Nanobody replacements against an antibiotic biosynthesis monooxygenase

The target was an antibiotic biosynthesis monooxygenase from Actinomycetes.

Target sequence: MDSYVLVVADVSCDPKDVDAFGRVMREFAAACREEPGCLSYEIFRSEDVPERFVFLEKYVDSAAFAAHRACDHYRDIGLARLLPLITAHDVRMYDRPREVPPE

Starting nanobody (VHH), numbered sequentially along the chain: QVQLVESGGGLVQAGGSLRLSCGASGTTFIFTLMGWYRQASGKQRELVASILIDGLANYADSVKGRFTISRDNAKNTVYLQMNSLKPEDTAVYYCKAQDLTLRSLSLYWGQGTQVTVSS

This is the structural model for those sequences.
């Protein structure tokens, strides 16, 4: 039975920056996947609102998420290159999420 | 309440220099990211330069080598030194301050200061 921390980041950029945001976002995701505590890092773009993105991230625990925010790539890509493009940001963190059983 | 106030704009001849300042008031909070944006008449607002709390700066290609961003965290102020100004630098310049929390983005804009570069 594996436990993890699920992070759901709902992030938007200016419509004119969608392509630039996507390129930087893919570079950032590749770096994040190299973190020992990162179990998965998936990026989704809204079909209805092209400038809105959702990041689904899984970390081994909350300490691993704290370590993620302390990484060089978080500062150098996340804060220095993505943040300037961000117009809206809502991050939710769920410790050991439980699946509702299927019927 | 947080307010960002720009100053230092004006009319200058091409080749000249201006120094913009933006002070944050209503808070002792030091923002993770501060920056300058500009909007020329009829165009979209664009990033000019940004600077992290520790001093790491980024610049638009069109201003690299001519503009320098800096910040004074003790005064909660960001600066833009603009050298070798060109008519195409004419725009309203806006200060922006950002910080991230897990639950939200803190994002503030100044009211803008006009920079006009005559040929």
């Amino acid at each position: 039975m594996d436990s993890y921390v699920l992070v759901v980041a709902d992030v938007s950029c200016d419509p004119k920056d969608v392509d630039a945001f996507g390129r930087v976002m893919r570079e950032f995701a590749a770096a994040c996947r190299e973190e020992p505590g990162c179990l998965s890092y998936e990026i989704f773009r809204s079909e209805d609102v092209p400038e809105r993105f959702v990041f689904l991230e899984k970390y081994v625990d909350s300490a691993a998420f704290a370590a993620h925010r302390a990484c060089d790539h978080y500062r150098d890509i996340g804060l220095a290159r993505l943040l300037p493009l961000i117009t809206a940001h809502d991050v939710r963190m769920y410790d050991r999420p439980r699946e509702v059983p299927p019927e | 309440q947080v307010q960002l106030v720009e100053s230092g704009g004006g009319l200058v001849q091409a080749g000249g220099s201006l120094r913009l300042s933006c002070g944050a008031s209503g808070t002792t909070f030091i923002f993770t990211l501060m920056g300058w944006y500009r909007q020329a008449s009829g165009k979209q607002r664009e990033l000019v330069a940004s600077i992290l709390i520790d001093g790491l700066a980024n610049y638009a290609d069109s201003v690299k080598g001519r503009f320098t961003i800096s910040r004074d965290n003790a005064k909660n102020t960001v600066y833009l030194q603009m050298n070798s100004l060109k008519p195409e630098d004419t725009a309203v310049y806006y200060c922006k301050a950002q910080d991230l929390t897990l639950r939200s983005l803190s994002l503030y804009w100044g009211q803008g200061t006009q920079v006009t570069v005559s040929s």

All structures and outcomes were computational predictions, and nothing was measured at the bench.

Trial 1. The CDR3 replacement p.Lys96Val was predicted to diminish binding relative to the starting design. Binder Lys96 had only grazed target Pro84, and the variant could not be placed reliably on the target. So slight a contact did not explain the loss. The starting design remained the running best.

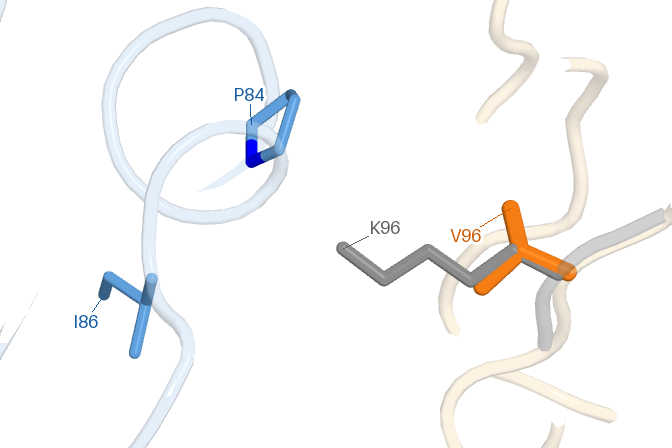
Close-up of p.Lys96Val overlaid on the earlier pose, with the old side chain in gray, the new one in orange and target Pro84 and Ile86 in blue. Throughout, dashed lines are the polar contacts of just the one model drawn; some don't hold up in repeat predictions, and the text doesn't count them.

Trial 2. Together, p.Asp54Glu in CDR2 and p.Leu100Phe and p.Ser104Asp in CDR3 were predicted to be harmless, leaving binding about unchanged. The longer Glu54 lay against target Arg75 but lost the salt bridge that Asp54 had made. Phe100 kept the leucine's contacts with target Leu83 and His89, and Asp104 gained a backbone hydrogen bond to His89. Gains and losses may have cancelled, and none of the replacements was kept.

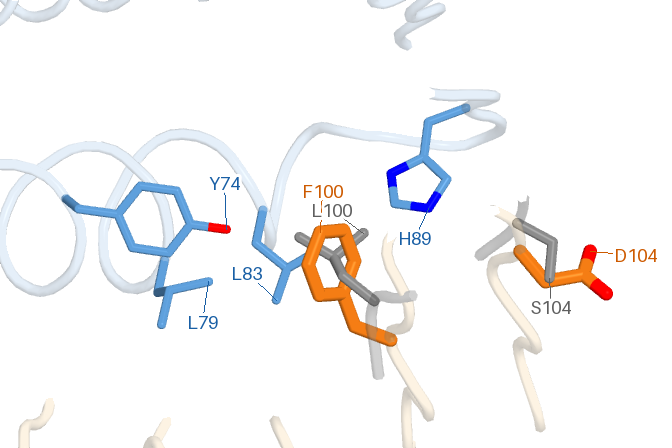
The replacements p.Leu100Phe and p.Ser104Asp beside target Tyr74, Leu79, Leu83 and His89.

Trial 3. With p.Thr32Val in CDR1 and p.Asp54Leu and p.Leu56Trp in CDR2, computed binding went down. Binder Thr32 had rested on target Leu79, while Asp54 and Leu56 had engaged target Arg75 through a salt bridge and packing, respectively. No dependable pose emerged. Leucine cannot form that salt bridge and tryptophan may have been too bulky, but the effects were not separated.

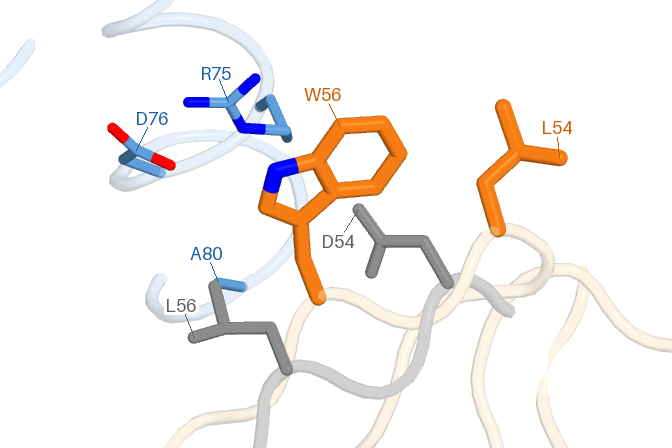
The replacements p.Leu56Trp and p.Asp54Leu with target Arg75, Asp76 and Ala80.

Trial 4. The replacement p.Leu105His in CDR3 was predicted to be harmful. Binder Leu105 had lain against target Ile86 and Thr87, where a loop runs into a strand. The variant's placement was uncertain, but the result suggested that a polar imidazole ring suited this spot less well than an aliphatic side chain.

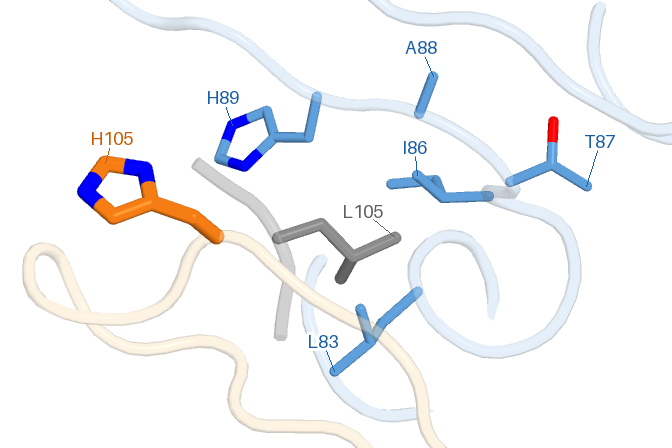
An overlay of p.Leu105His on the earlier pose, near target Leu83, Ile86, Thr87 and His89.

Trial 5. Combining p.Leu52Lys in CDR2 with p.Leu102Phe and p.Arg103Ala in CDR3 made the modelled interaction weaker. Binder Leu52 had covered target Leu79 and Ala80, Leu102 had met target Phe65 and Val91, and Arg103 had leaned on target Arg92 despite their like charges. The variant had no trustworthy pose. Any relief from removing that repulsion was apparently outweighed, perhaps by placing a charged lysine over a nonpolar helical patch.

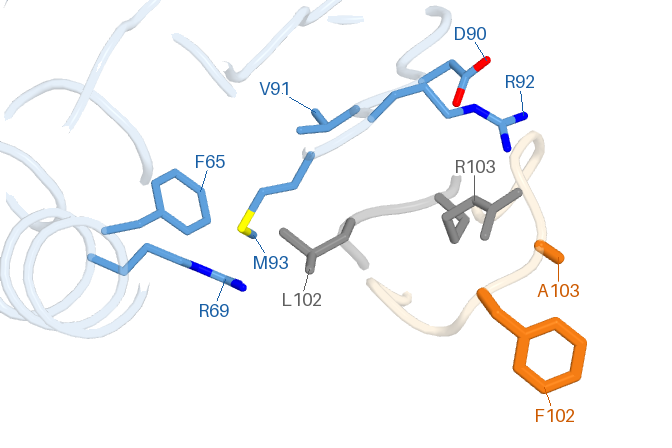
The replacements p.Leu102Phe and p.Arg103Ala on the earlier pose, with target Phe65, Val91, Arg92 and Met93.

Trial 6. The set of p.Leu33Asn in CDR1 and p.Lys96His and p.Leu102Phe in CDR3 was predicted to be damaging. Binder Leu33 had sat against target Leu83 and Pro84, whose side chains offer an amide no hydrogen-bonding partner. Asparagine was therefore a plausible culprit. However, the complex could not be modelled with confidence, and the other two replacements may have contributed.

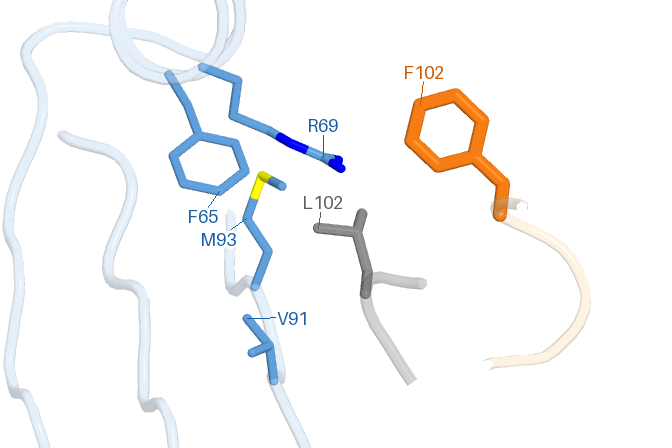
The replacement p.Leu102Phe superimposed on the earlier pose, among target Phe65, Arg69, Val91 and Met93.

Trial 7. After the CDR2 replacements p.Leu52Tyr, p.Leu56Tyr and p.Asn58Trp, computed binding fell. The two binder leucines had lined the helical surface formed by target Arg75, Leu79 and Ala80, with Asn58 just reaching Ala80. Three large aromatic side chains may have overcrowded that surface, although there was no reliable pose to confirm it.

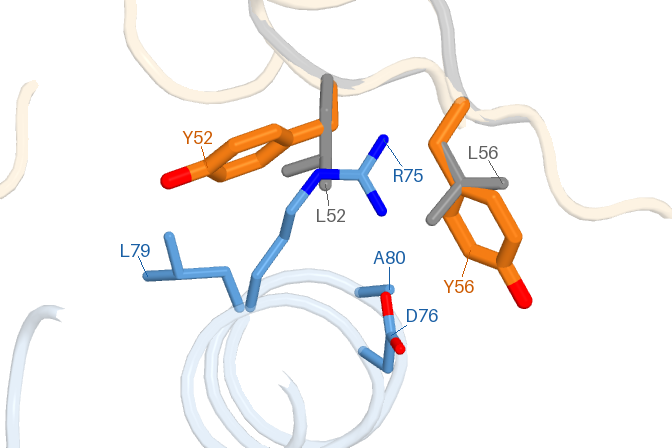
An overlay of p.Leu56Tyr and p.Leu52Tyr on the earlier pose, with target Arg75, Asp76, Leu79 and Ala80.

Trial 8. Introducing p.Leu52Asp in CDR2 with p.Leu102Arg and p.Leu107Gln in CDR3 was predicted to diminish binding. The variant found no settled position. In the old arrangement, binder Asp52 would have faced nonpolar target Leu79 and Ala80, and Arg102 would have faced target Phe65 and Val91, so burying charge was a possible cost. Binder Leu107 had only brushed target Ile86. The starting design was still the running best.

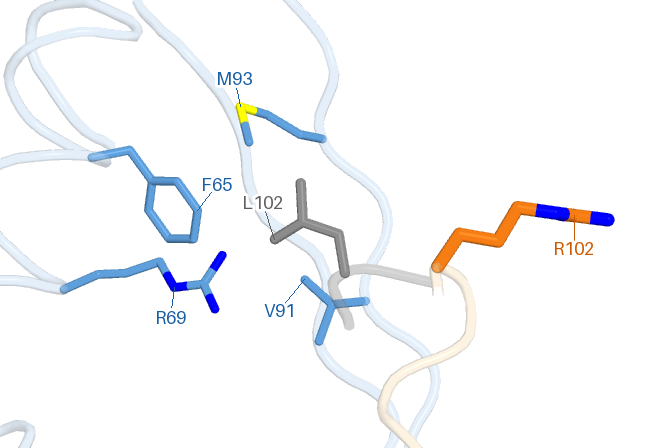
The replacement p.Leu102Arg on the earlier pose, beside target Phe65, Arg69, Val91 and Met93.

Trial 9. The CDR3 replacement p.Gln98Met was predicted to boost binding greatly. Binder Gln98 had both touched target Leu83 and hydrogen-bonded to its backbone. Methionine kept only the packing, which suggested that a flexible nonpolar side chain was worth more here than the hydrogen bond. Other contacts shifted too. Binder Leu47 and Ser50 reached target Pro84, Leu102 met target Arg69 while losing its backbone hydrogen bond with Val91, and binder Arg103 parted from the like-charged target Arg92. This variant became the running best.

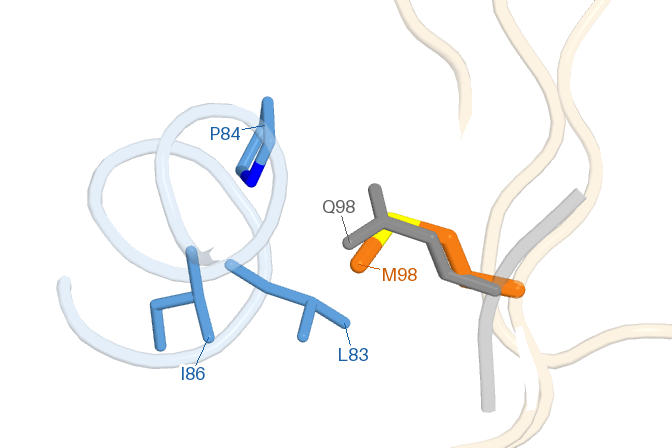
Close-up of p.Gln98Met with target Leu83, Pro84 and Ile86.

Trial 10. With p.Leu52Asp in CDR2 and p.Met98Gln and p.Leu107Gln in CDR3, the modelled interaction became much weaker. No credible pose was obtained. Taking binder Met98 off target Leu83 reversed the previous gain and could account for much of the drop. A carboxylate opposite target Leu79 and Ala80 may have added to it, whereas Leu107 had made only marginal contact with target Thr87.

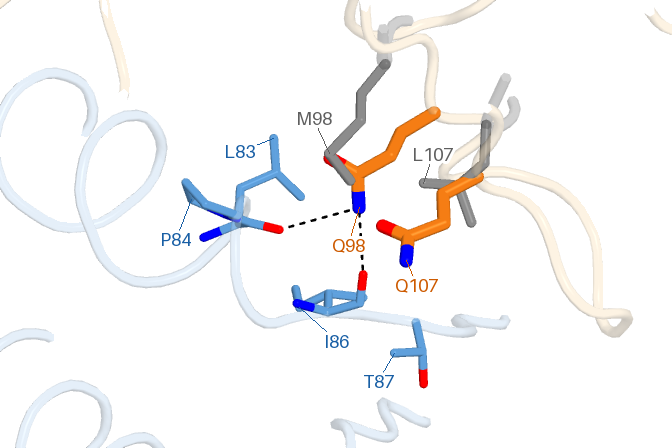
The replacements p.Met98Gln and p.Leu107Gln near target Leu83, Pro84, Ile86 and Thr87.

Trial 11. The CDR3 set of p.Asp99Arg, p.Thr101Arg and p.Leu107Ile was predicted to be advantageous. Binder Ile107 settled against target Thr87, which the leucine had only skimmed, while neither arginine made a lasting target contact. The beta-branched isoleucine may have fitted the strand better, or the arginines may have acted through loop shape or overall charge. Credit could not be assigned, and all three entered the running best.

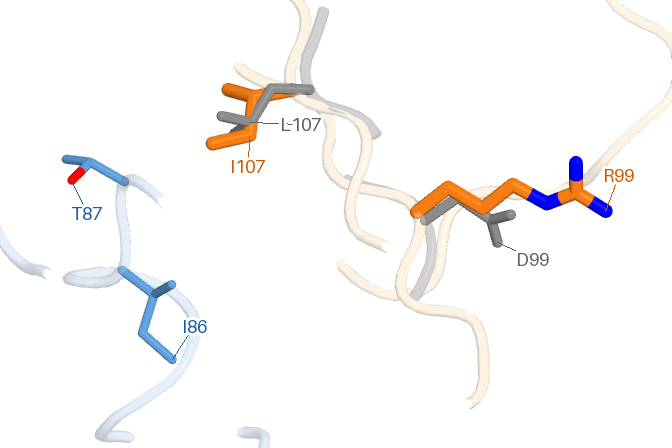
Close-up of p.Leu107Ile and p.Asp99Arg with target Ile86 and Thr87.

Trial 12. On making p.Leu33Pro in CDR1, p.Leu56Ile in CDR2 and p.Leu102Asn in CDR3, computed binding went down sharply. Binder Leu33 had contacted target Leu83 and Pro84, Leu56 had spanned target Arg75, Asp76 and Ala80, and Leu102 had lain among target Phe65, Arg69 and Met93. With three patches altered at once and no reliable pose, the cause stayed open, though proline could have distorted CDR1.

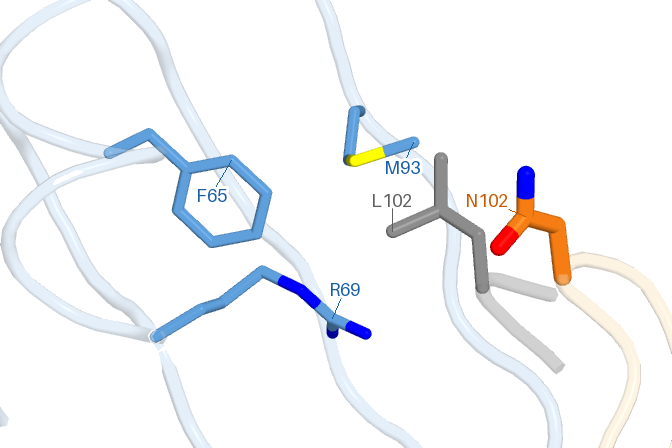
An overlay of p.Leu102Asn on the earlier pose, with target Phe65, Arg69 and Met93.

Trial 13. In CDR3, p.Leu100Met, p.Leu102Gly and p.Leu105Gly together were predicted to be very harmful. Met100 preserved the contacts with target Leu83 and His89. Gly102, however, lost target Phe65, Arg69 and Met93, and Gly105 lost target Leu83 and Ile86 and scarcely reached His89. New hydrogen bonds from binder Lys96 and Arg103 to the target backbone did not compensate. Lost packing and a floppier loop were likely explanations.

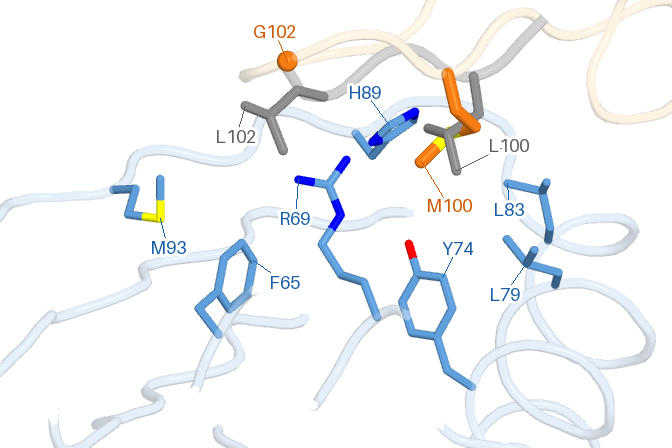
The replacements p.Leu100Met and p.Leu102Gly among target Phe65, Arg69, Leu83, His89 and Met93.

Trial 14. At the same positions, p.Leu100Val, p.Leu102Phe and p.Leu105Tyr made the modelled interaction far weaker. Binder Leu100 and Leu105 had shared target Leu83 and His89, while Leu102 had reached toward target Met93. Valine may have been too short or the rings too large, but the variant's placement was too uncertain to tell. The design from trial 11 remained the running best.

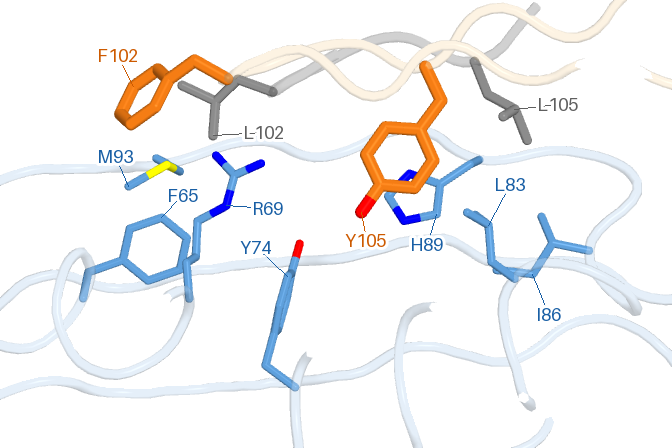
Close-up of p.Leu105Tyr and p.Leu102Phe with target Phe65, Arg69, Leu83, Ile86, His89 and Met93.

Trial 15. The CDR3 replacement p.Ser104Gly was predicted to be tolerated, with essentially no change in binding. Binder Ser104 had made only glancing contact with target His89, and glycine made none that persisted. As in trial 2, this side chain appeared to matter little. The running best was left as it was.

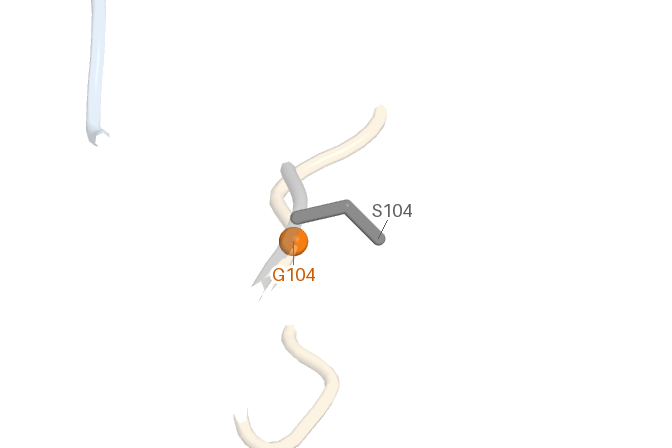
Close-up of p.Ser104Gly, with no target residue near enough to be drawn.

Trial 16. With p.Ile53Ser in CDR2 and p.Leu102Glu and p.Ser104Gly in CDR3, computed binding went up. Neither Ser53 nor Gly104 held a target contact, and Glu102 kept target Met93 while giving up Phe65 and Arg69, so the contacts did not explain the gain. An acid might have suited the neighbourhood of target Arg69 and Arg92, but no salt bridge appeared. Gly104 had been neutral alone, which pointed to the other two replacements without separating them. All three were carried into the running best.

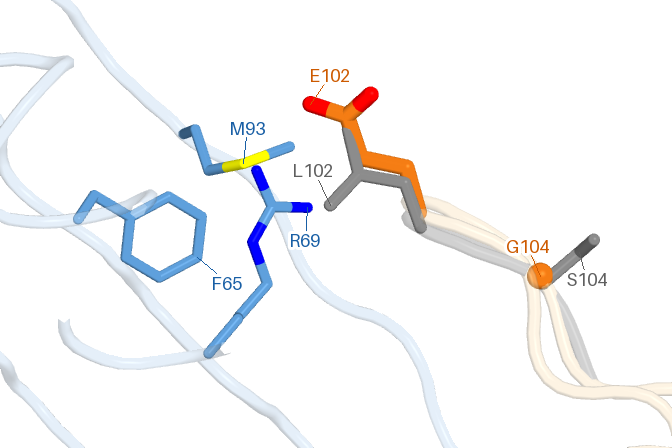
The replacements p.Leu102Glu and p.Ser104Gly with target Phe65, Arg69 and Met93.

Trial 17. The combination of p.Leu33Trp in CDR1, p.Leu52Phe in CDR2 and p.Arg103Asp in CDR3 was predicted to be severely damaging. The two binder leucines had covered target Leu79, Ala80, Leu83 and Pro84, and Arg103 had rested on target Met93, close to Arg92. No convincing pose remained. Although the charge reversal looked attractive, it may have sacrificed packing, or the aromatic rings may not have fitted against the helical surface.

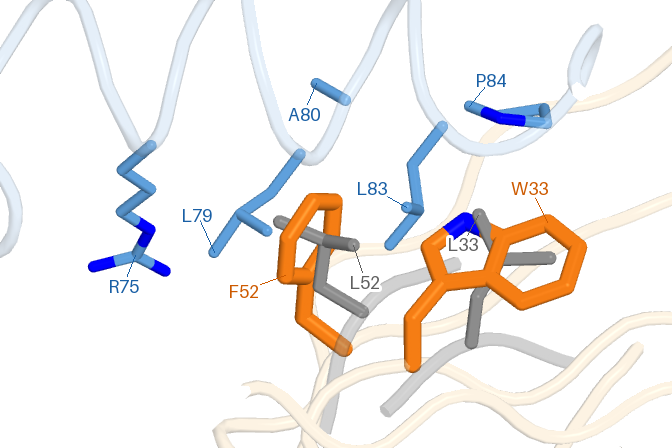
Close-up of p.Leu52Phe and p.Leu33Trp with target Arg75, Leu79, Ala80, Leu83 and Pro84.

Trial 18. Making p.Thr32Gln in CDR1, p.Asp54Gln in CDR2 and p.Glu102Val in CDR3 was predicted to diminish binding greatly. Each position gave something up. Gln32 lost target Leu83, Gln54 traded the salt bridge with target Arg75 for a faint contact, and Val102 lost target Met93. Binder Leu105 regained target Ile86, which was not enough. Removing two acids from the vicinity of target arginines may have been part of the cost.

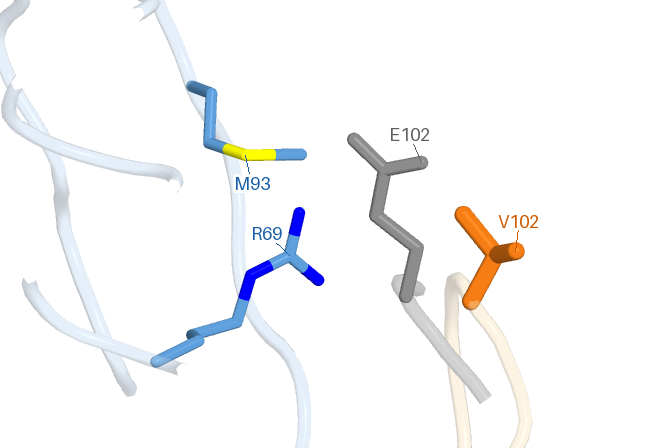
The replacement p.Glu102Val beside target Arg69 and Met93.

Trial 19. Following p.Leu56Ile in CDR2 and p.Arg103Ser and p.Leu105Tyr in CDR3, computed binding dropped steeply. Ile56 kept target Arg75 but lost Asp76 and Ala80. Ser103 stayed on target Met93 without the like-charge pairing, and Tyr105 covered target Leu83, Ile86 and His89, adding a backbone hydrogen bond to His89. Among shifts elsewhere, binder Glu102 lost target Met93 and binder Ile107 lost target Thr87. The tyrosine may have displaced its neighbours, but these mixed changes did not clearly explain so large a drop.

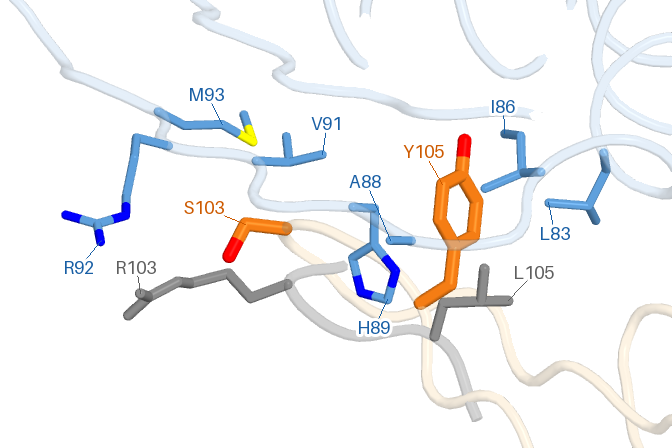
The replacements p.Leu105Tyr and p.Arg103Ser with target Leu83, Ile86, His89, Arg92 and Met93.

The best design overall came from trial 16 and was predicted to bind far better than the start. It carried p.Ile53Ser, p.Gln98Met, p.Asp99Arg, p.Thr101Arg, p.Leu102Glu, p.Ser104Gly and p.Leu107Ile.

Final sequence: QVQLVESGGGLVQAGGSLRLSCGASGTTFIFTLMGWYRQASGKQRELVASILSDGLANYADSVKGRFTISRDNAKNTVYLQMNSLKPEDTAVYYCKAMRLRERGLSIYWGQGTQVTVSS

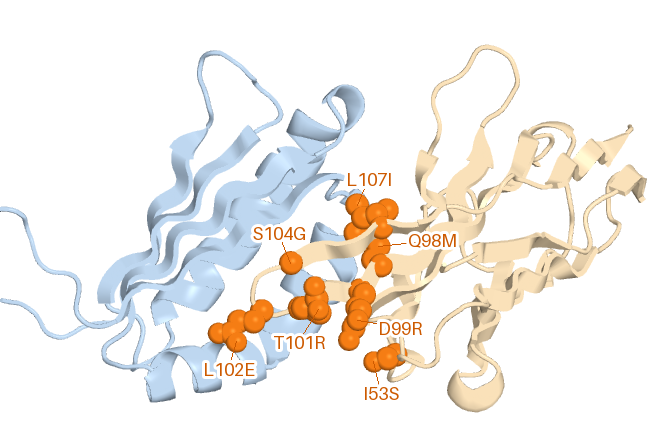
The whole final complex, with the target in pale blue, the binder in pale orange and the side chains that differ from the start as orange spheres.

Against this target, the predictions favored medium-sized nonpolar side chains over the helical patch of target Leu79, Ala80, Leu83 and Pro84. Binder Met98 gave the only gain traceable to a single replacement, and Leu33, Leu52 and Leu56 covered the same surface. Around it, binder Asp54 formed a salt bridge with target Arg75, and binder Tyr37 and Asn58 hydrogen-bonded to the backbones of target Pro84 and Ala80. Framework Gln44 and Arg45 met target Lys16.

Along the target's strand residues, the predictions favored aliphatic side chains, with binder Leu100 and Leu105 on target His89 and Ile107 on target Thr87, although Phe100 was tolerated in one combination. Binder Glu102 and Arg103 lay on target Met93, so position 102 did not have to be hydrophobic, and position 104 was permissive.

The clearest replacements to avoid were p.Lys96Val and p.Leu105His, each predicted to be harmful alone. On the weaker evidence of combined replacements, the predictions also disfavored charge at binder position 52, aromatic bulk at 33, 52, 56, 102 or 105, loss of the acid at 54, and stripping 102 and 105 down to glycine.